# A nanobody against a Bordetella DUF1488 family protein

An exposed proline, set in a β-strand beside an aspartate, is the landmark of this site on a DUF1488 family protein from Bordetella. Small hydrophobic side chains lie nearby, with an acidic N-terminal loop to one side.

Target sequence: MFDETARFSPNPKGVAFAFDDRGGDPCVGWVSVDALAELMGKDLSQSEALAAYEKHFCRIHAIVERKISVSQGSRVFVEDLFGA

Starting nanobody: QVQLVESGGGLVRPGGSLRLSCAASGSILSNYQVGWYRQAPGKQRELVARITPKGGTNYADSVKGRFTISRDNAKNAVYLQMNSLKPEDTAVYYCNALSVGDVPENYWGQGTQVTVSS

The predicted pose of the binder on its target:
Amino acid sequence: MFDETARFSPNPKGVAFAFDDRGGDPCVGWVSVDALAELMGKDLSQSEALAAYEKHFCRIHAIVERKISVSQGSRVFVEDLFGA
Amino acid sequence: QVQLVESGGGLVRPGGSLRLSCAASGSILSNYQVGWYRQAPGKQRELVARITPKGGTNYADSVKGRFTISRDNAKNAVYLQMNSLKPEDTAVYYCNALSVGDVPENYWGQGTQVTVSS
Repeated sequence: MFDETARFSPNPKGVAFAFDDRGGDPCVGWVSVDALAELMGKDLSQSEALAAYEKHFCRIHAIVERKISVSQGSRVFVEDLFGA
Repeated sequence: QVQLVESGGGLVRPGGSLRLSCAASGSILSNYQVGWYRQAPGKQRELVARITPKGGTNYADSVKGRFTISRDNAKNAVYLQMNSLKPEDTAVYYCNALSVGDVPENYWGQGTQVTVSS
């Protein structure tokens, strides 16, 4: 899914994006390049990381929405791929 | 630091119009996603209108055709033109500026009251 808000963030390496929490308020989320690489099964360039984010948009957004609702922040790491 | 100041709220009769302004200091609003949100007493805050850095707009269904969001980069401001106002539009209206850049930024204004009443 195309997301014009998404941007590569180099330090630490990840993709940052806008999302709305369950209350409808605007938030900034982030997913590590390592988590995206795990989803894709390979190392990723900057452009490939953005494409991987768009490919896995629904899963990444579901994770950040759950995490923020339980006060665990809005960042997605490799370990978050296996928890829900 | 970015500071957002809303203005233009007030008391208006049903069918009237108001224009809300969101002015920023400390940064350039054209780089932000800017949204107007509203909250009535006892209700959850809701998105009213949003404008992206590229100029894309999004509206709540309840305000489509009546409200217009716009950006004036020369004045570093975002506006909400509210026409055909109804009592159910009564709320505090907040401006939000969000940037997803290298350092994420999320700023809220203090709100401006809009009251639509006979």

Numbering is sequential along each chain and follows no antibody scheme. All mutations are in the binder, and each variant is made from the incumbent, the best design so far. The structures and outcomes are computed predictions, untested by experiment.

At the outset, the binder's Tyr37, Asn96, Leu98 and Trp108 surround target Pro26. Binder Arg45 and Arg50 form salt bridges with target Asp25 and Asp20, respectively.

## The strand face and its acidic border

Should K54S and L98D be adopted, the target is predicted to be held far more weakly. Binder Lys54, in CDR2, only grazes target Glu4, but Leu98, in CDR3, covers target Ala18, Pro26, Cys27 and Val28. No reliable pose emerges, plausibly because burying a carboxylate on that nonpolar patch is costly.

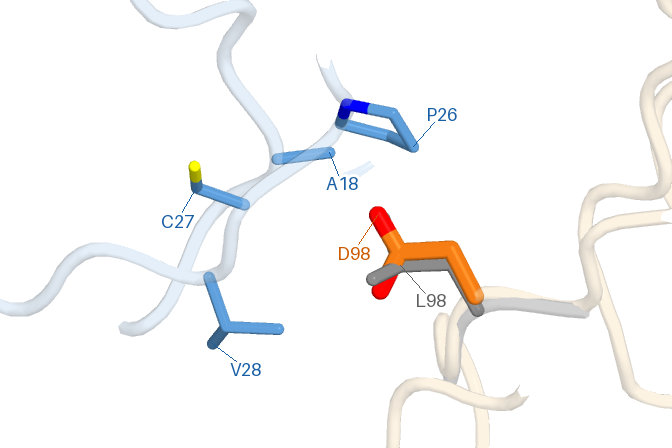
L98D is overlaid on the earlier pose, with the old side chain gray, the new one orange, and target Ala18, Pro26, Cys27 and Val28 blue. Each close-up shows one of several predicted models, with close polar atoms joined by dashes; the text goes by what most predictions agree on, which may be fewer bonds.

Computed ranking places R50Y with K54Y far below the incumbent. Tyrosine cannot reproduce the charge pairing of binder Arg50 with target Asp20, which may be why the variant finds no dependable orientation.

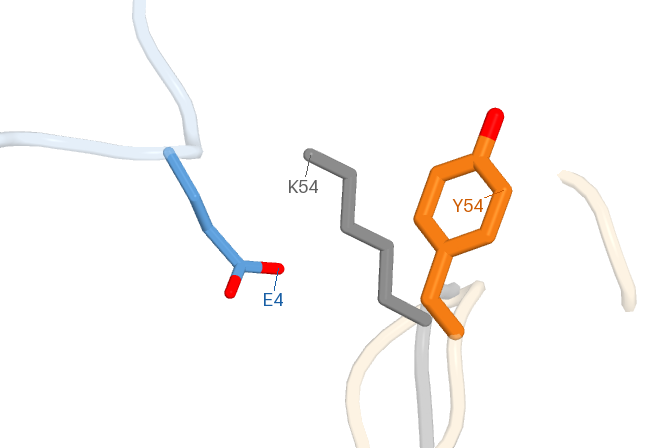
K54Y is overlaid on the earlier pose beside target Glu4.

Against the target, P104W with N106R makes for a worse predicted binder. In CDR3, Trp104 keeps the proline's contact with target Val28 and adds target Ala16, Trp30 and Arg75, while binder Arg106 preserves a hydrogen bond to the backbone of target Pro26. These contacts do not explain the decline.

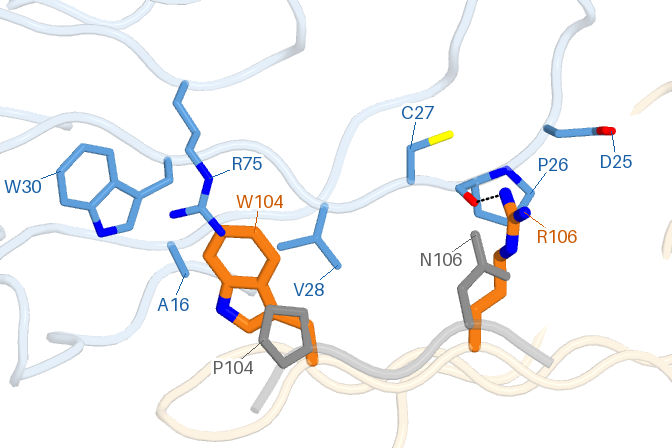
P104W and N106R appear with target Ala16, Pro26, Val28, Trp30 and Arg75.

Should T52Y, N96W and L98S be adopted, a far weaker hold is expected. They replace the binder threonine that hydrogen-bonds to target Glu4 and two residues lying against target Pro26. The complex cannot be placed with confidence, and either crowding or lost nonpolar cover could be responsible.

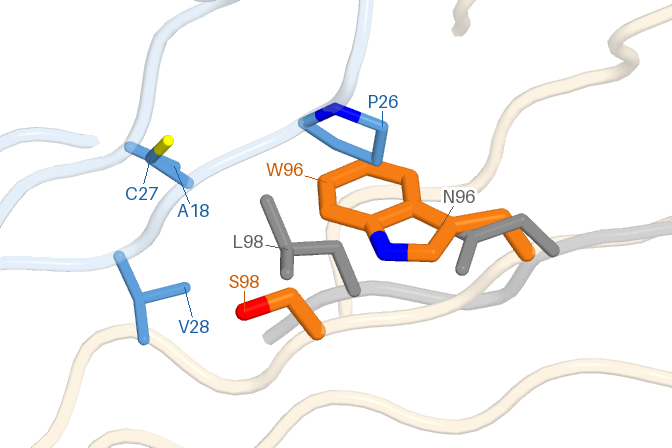
L98S and N96W appear with target Ala18, Pro26, Cys27 and Val28.

## CDR3 and CDR2 along the strand edge

Modelling places L98T with V100I above the incumbent, and both are carried forward. Binder Ile100 retains the valine's contacts with target Ala16, Phe17 and Ala18, reaches target Glu4, Thr5 and Arg7, and hydrogen-bonds to that arginine through its own backbone. The smaller binder Thr98 rests only on target Pro26.

The pose also shifts: binder Gln33 meets target Phe2, binder Thr52 trades target Glu4 for Asp3, and binder Asn96 eases off target Pro26. A fuller fit at position 100 may drive the gain, but neither mutation is tested alone.

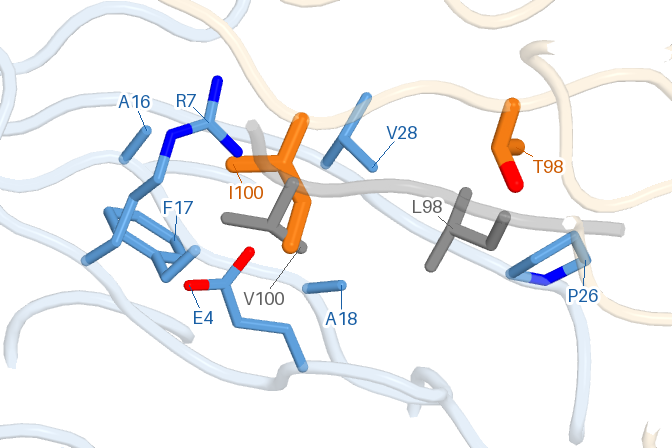
V100I and L98T appear with target Glu4, Arg7, Ala16, Phe17 and Pro26.

Together, D102E, P104A and N106S make for a far worse predicted binder. The incumbent's Pro104 lies across target Val28, Gly29, Trp30 and Arg75, whereas alanine reaches only the valine. Binder residue 102 leaves target Pro12, and the hydrogen bonds from binder residues 100 and 106 disappear, suggesting a general loosening of CDR3.

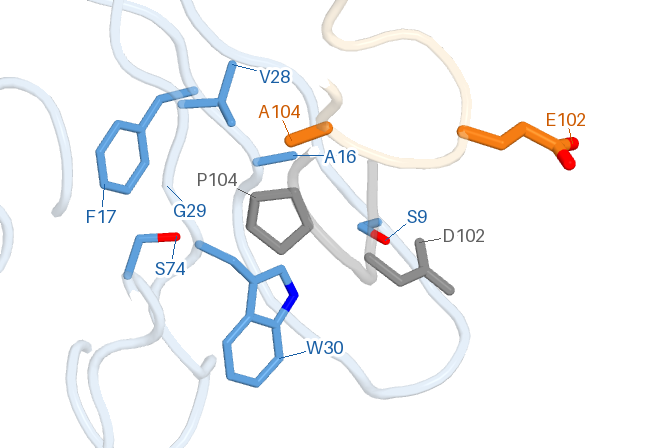
P104A and D102E appear with target Ser9, Val28, Gly29 and Trp30.

Should P53I and I100V be adopted, the modelled hold is weaker. Binder Ile53 gains a backbone hydrogen bond to target Asp3, but residue 100 loses its own to target Arg7, and binder Pro104 withdraws from target Gly29 and Trp30. The shorter valine may seat the loop less well.

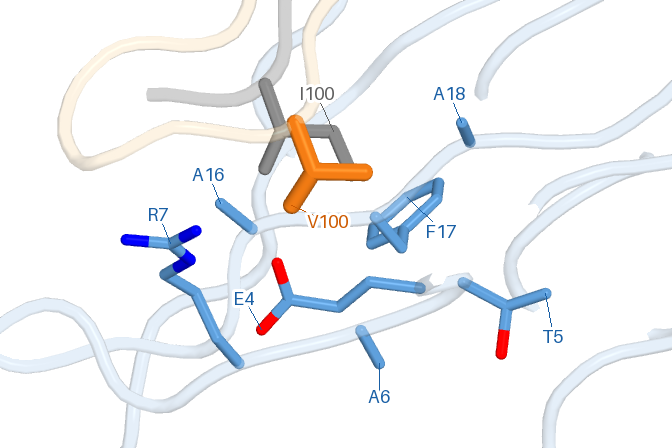
I100V appears with target Thr5, Ala6, Arg7, Ala16, Phe17 and Ala18.

The calculation puts N58F with N106R far below the incumbent. Binder Asn58 merely brushes target Met1, while binder Asn106 bonds to the backbone of target Pro26. No trustworthy pose results, and since arginine made that same bond earlier, the cause is unclear.

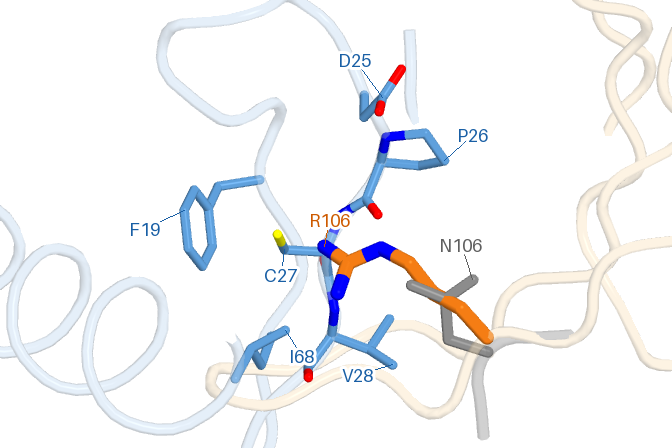
N106R is overlaid on the earlier pose near target Asp25, Pro26 and Val28.

Against the target, K54F with I100Y is expected to make a far worse binder. Binder Lys54 lies against target Asp3 and bonds to it through the backbone; the phenylalanine meets target Arg7 instead, in a different pose. Binder Tyr100 moves toward target Val28, Gly29 and Trp30, perhaps because its ring fits poorly where isoleucine sits.

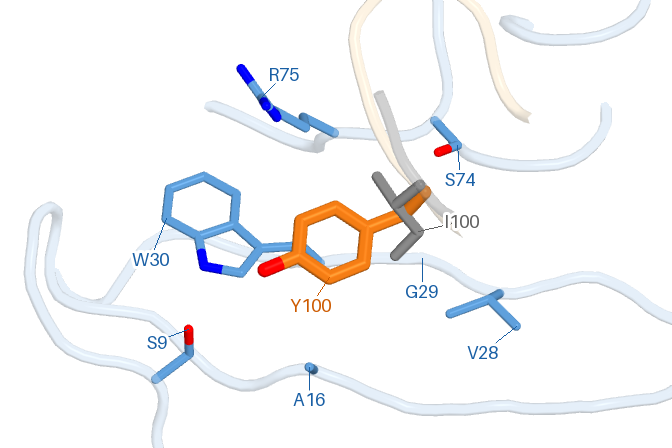
I100Y appears near target Ala16, Val28, Gly29 and Trp30, with the old binder overlaid on the new pose.

Should N96R and D102Q be adopted, predicted binding is far weaker. They add a long cation at the edge of target Pro26 and remove a negative charge beside target Pro12. With no credible pose, their effects cannot be separated.

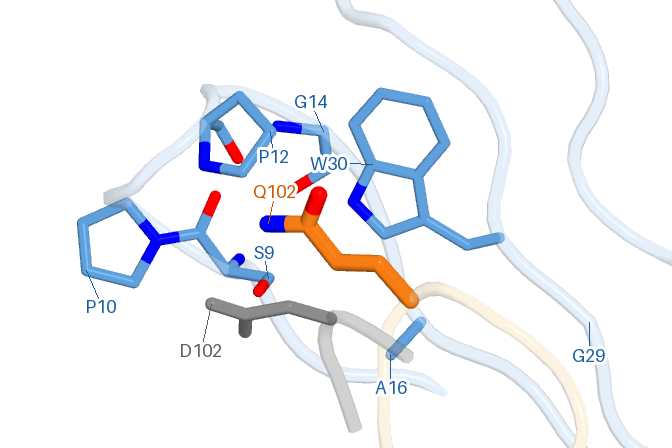
D102Q is overlaid on the earlier pose near target Ser9, Pro12 and Trp30.

Computed ranking places P53I, I100Q and G101S above the incumbent, and all three are kept. The side chain of binder Gln100 hydrogen-bonds to the backbone of target Glu4 and Ala16, while the residue keeps its backbone bond to target Arg7 and still lies against target Arg7, Ala16 and Phe17. An amide can satisfy main-chain polar groups that a hydrocarbon only covers, a likely source of the gain.

Binder Ile53 also adds a backbone bond to target Asp3, and binder Thr52 gains contact with target Phe2. Binder Ser101 stays as peripheral as the glycine it replaces. The credit belongs to the combination.

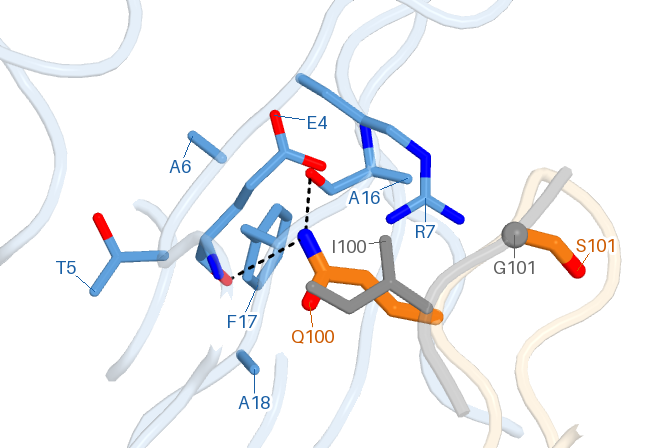
I100Q and G101S appear with target Glu4, Arg7, Ala16 and Phe17.

## The N-terminal loop and the neighbouring salt bridge

T52Y with S99P makes for a far worse predicted binder, with no settled pose. Binder Thr52 fits against target Phe2 and Asp3 and hydrogen-bonds to the latter, so tyrosine may be too bulky. Binder Ser99 hardly reaches target Val28, but proline could distort CDR3.

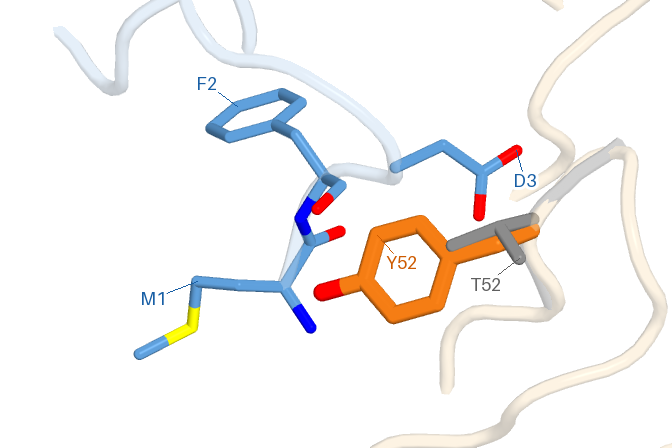
T52Y is overlaid on the earlier pose beside target Met1, Phe2 and Asp3.

Should R50Y, T98S and S99M be adopted, the target is expected to be held far more weakly. Binder Arg50 both leans on target Phe2 and pairs with target Asp20, while binder Thr98 touches target Pro26 and Val28. Losing the charge and the threonine's methyl group may explain why no reliable complex emerges.

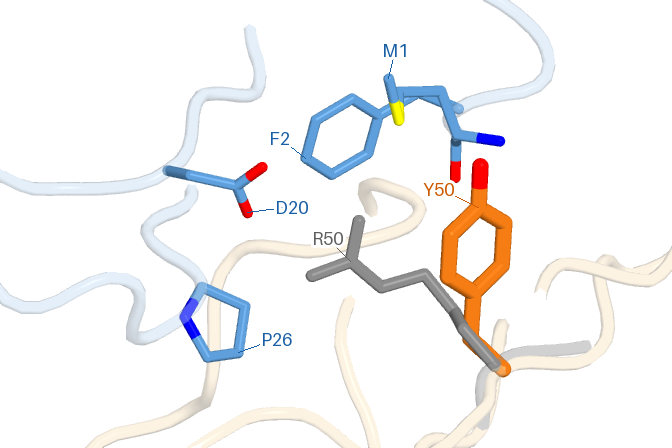
R50Y is overlaid on the earlier pose near target Phe2, Asp20 and Pro26.

## The tip of CDR3

Modelling ranks Q100V, S101M and P104S far below the incumbent and leaves the pose uncertain. Valine cannot make the glutamine's side-chain hydrogen bonds, and serine lacks the proline ring that covers target Val28 and Trp30. Either loss could contribute, as could the larger methionine.

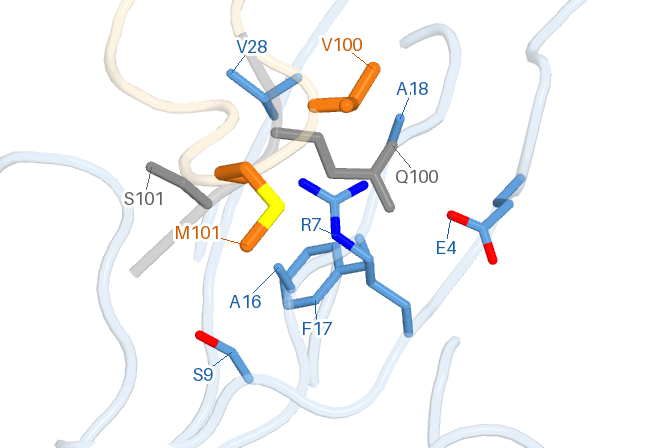
Q100V and S101M are overlaid on the earlier pose near target Glu4, Arg7 and Ala16.

Against the target, R50Y, Q100H and P104Y make for a far worse modelled binder. Aromatic rings replace the binder's salt-bridging arginine, hydrogen-bonding glutamine and compact proline at once. No convincing pose remains to show which matters most.

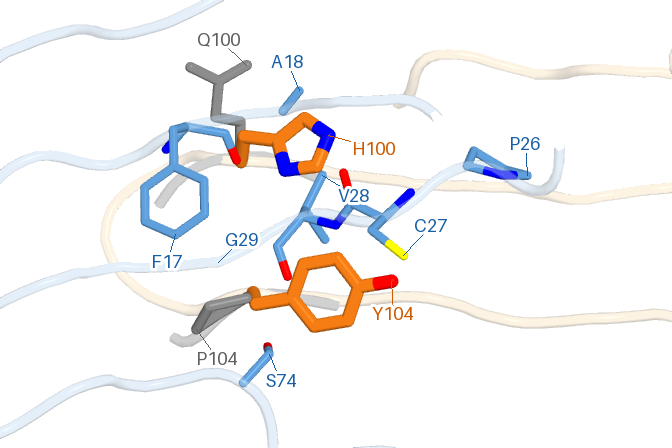
Q100H and P104Y are overlaid on the earlier pose near target Phe17, Ala18, Val28 and Gly29.

Should N96I, Q100W and D102S be adopted, the computed hold is far weaker. Binder Ile96 meets target Pro26, and binder Trp100 spreads as far as target Phe2 and Val28, but the glutamine's side-chain bonds are gone. The backbone bond of binder residue 102 also moves from target Arg75 to Ser9. Broader contact apparently does not compensate for well-matched polar groups.

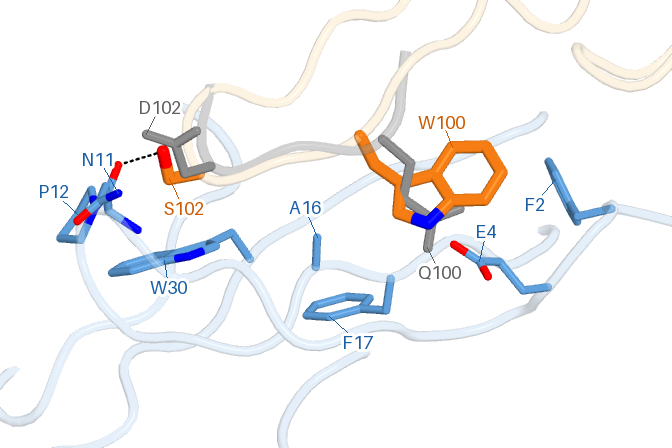
Q100W and D102S appear with target Phe2, Glu4, Pro12, Phe17 and Trp30.

## The two flanks of the site

The calculation places Q33E, R50Q and P104S far below the incumbent, without a secure pose. Binder Gln33, in CDR1, and Arg50 both touch target Phe2. Adding an acid and removing a base probably suits this acidic flank poorly, and the other flank loses the binder's proline.

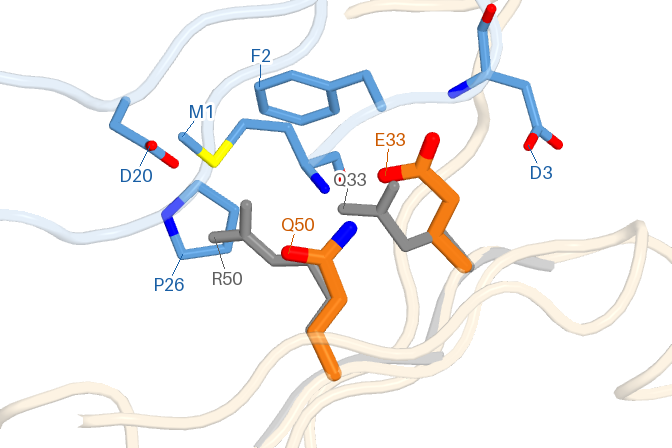
R50Q and Q33E are overlaid on the earlier pose near target Phe2, Asp3 and Asp20.

T52Y, D102T and P104R make for a far worse predicted binder, whose placement is unresolved. They alter residues that engage target Asp3 on one side and target Pro12, Trp30 and Arg75 on the other. Repulsion between the new arginine and target Arg75 is one possible factor.

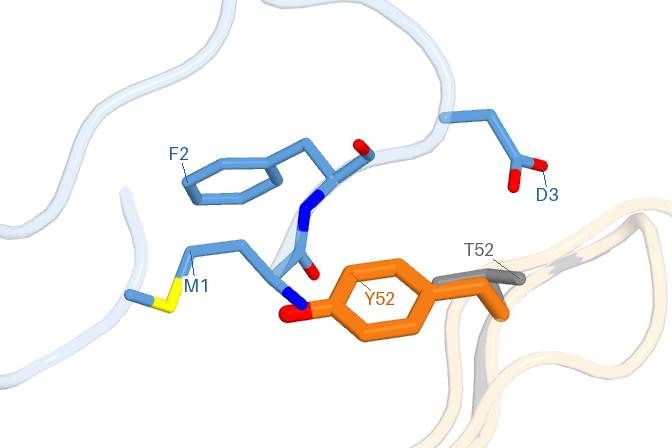
T52Y is overlaid on the earlier pose next to target Met1, Phe2 and Asp3.

Should N58L and P104T be adopted, a far weaker hold is predicted, with no well-defined pose. Binder Asn58 has only a glancing contact with target Met1, so suspicion falls on the loss of binder Pro104, whose ring may both stiffen CDR3 and fit the target's strand.

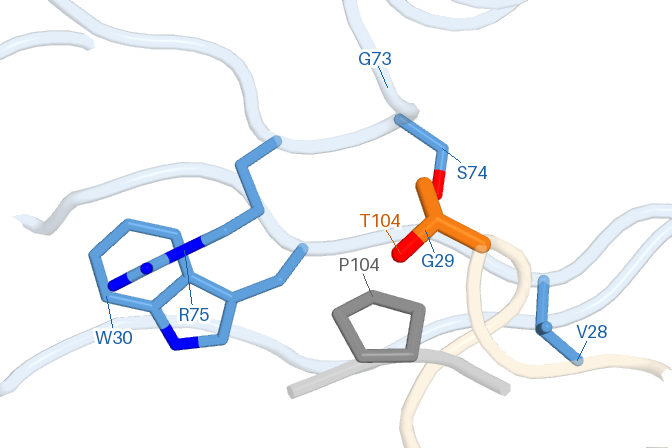
P104T is overlaid on the earlier pose near target Val28, Gly29, Trp30 and Arg75.

## The interface as a whole

The best design carries P53I, L98T, V100Q and G101S relative to the start. It ranks far above the starting nanobody in the predictions, and its interface is modelled with confidence.

Final sequence: QVQLVESGGGLVRPGGSLRLSCAASGSILSNYQVGWYRQAPGKQRELVARITIKGGTNYADSVKGRFTISRDNAKNAVYLQMNSLKPEDTAVYYCNATSQSDVPENYWGQGTQVTVSS

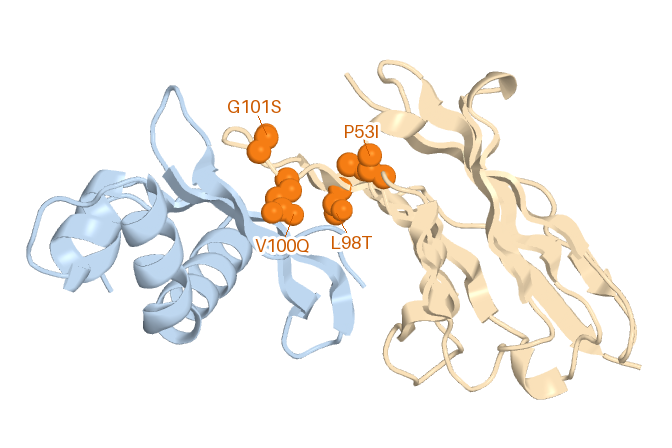
The final complex shows the target in pale blue and the binder in pale orange, with side chains that differ from the start as orange spheres.

Because mutations always come in groups, preferences at single positions are inferences. At binder position 100, the predictions favor glutamine, which packs against the target while bonding to the backbone of its Glu4 and Ala16; isoleucine is the nonpolar alternative. Elsewhere in CDR3 they favor a compact Thr98 over target Pro26 and Val28, Asp102 beside target Pro12, Pro104 across target Val28 to Trp30, and Asn106 bonding to the target's backbone.

In CDR2, they favor a positive Arg50 opposite target Asp20 and a small hydroxyl-bearing Thr52 at target Asp3, supported by backbone bonds from binder Ile53 and Lys54. The binder's framework, never varied here, supplies Tyr37 and Trp108 around target Pro26 and Arg45 against target Asp25.

The predictions disfavor combinations that put aromatic rings at binder positions 50, 52, 54 or 100, place aspartate or serine at 98, or replace Pro104. On this surface, they reward matched charges and backbone hydrogen bonds more than added bulk.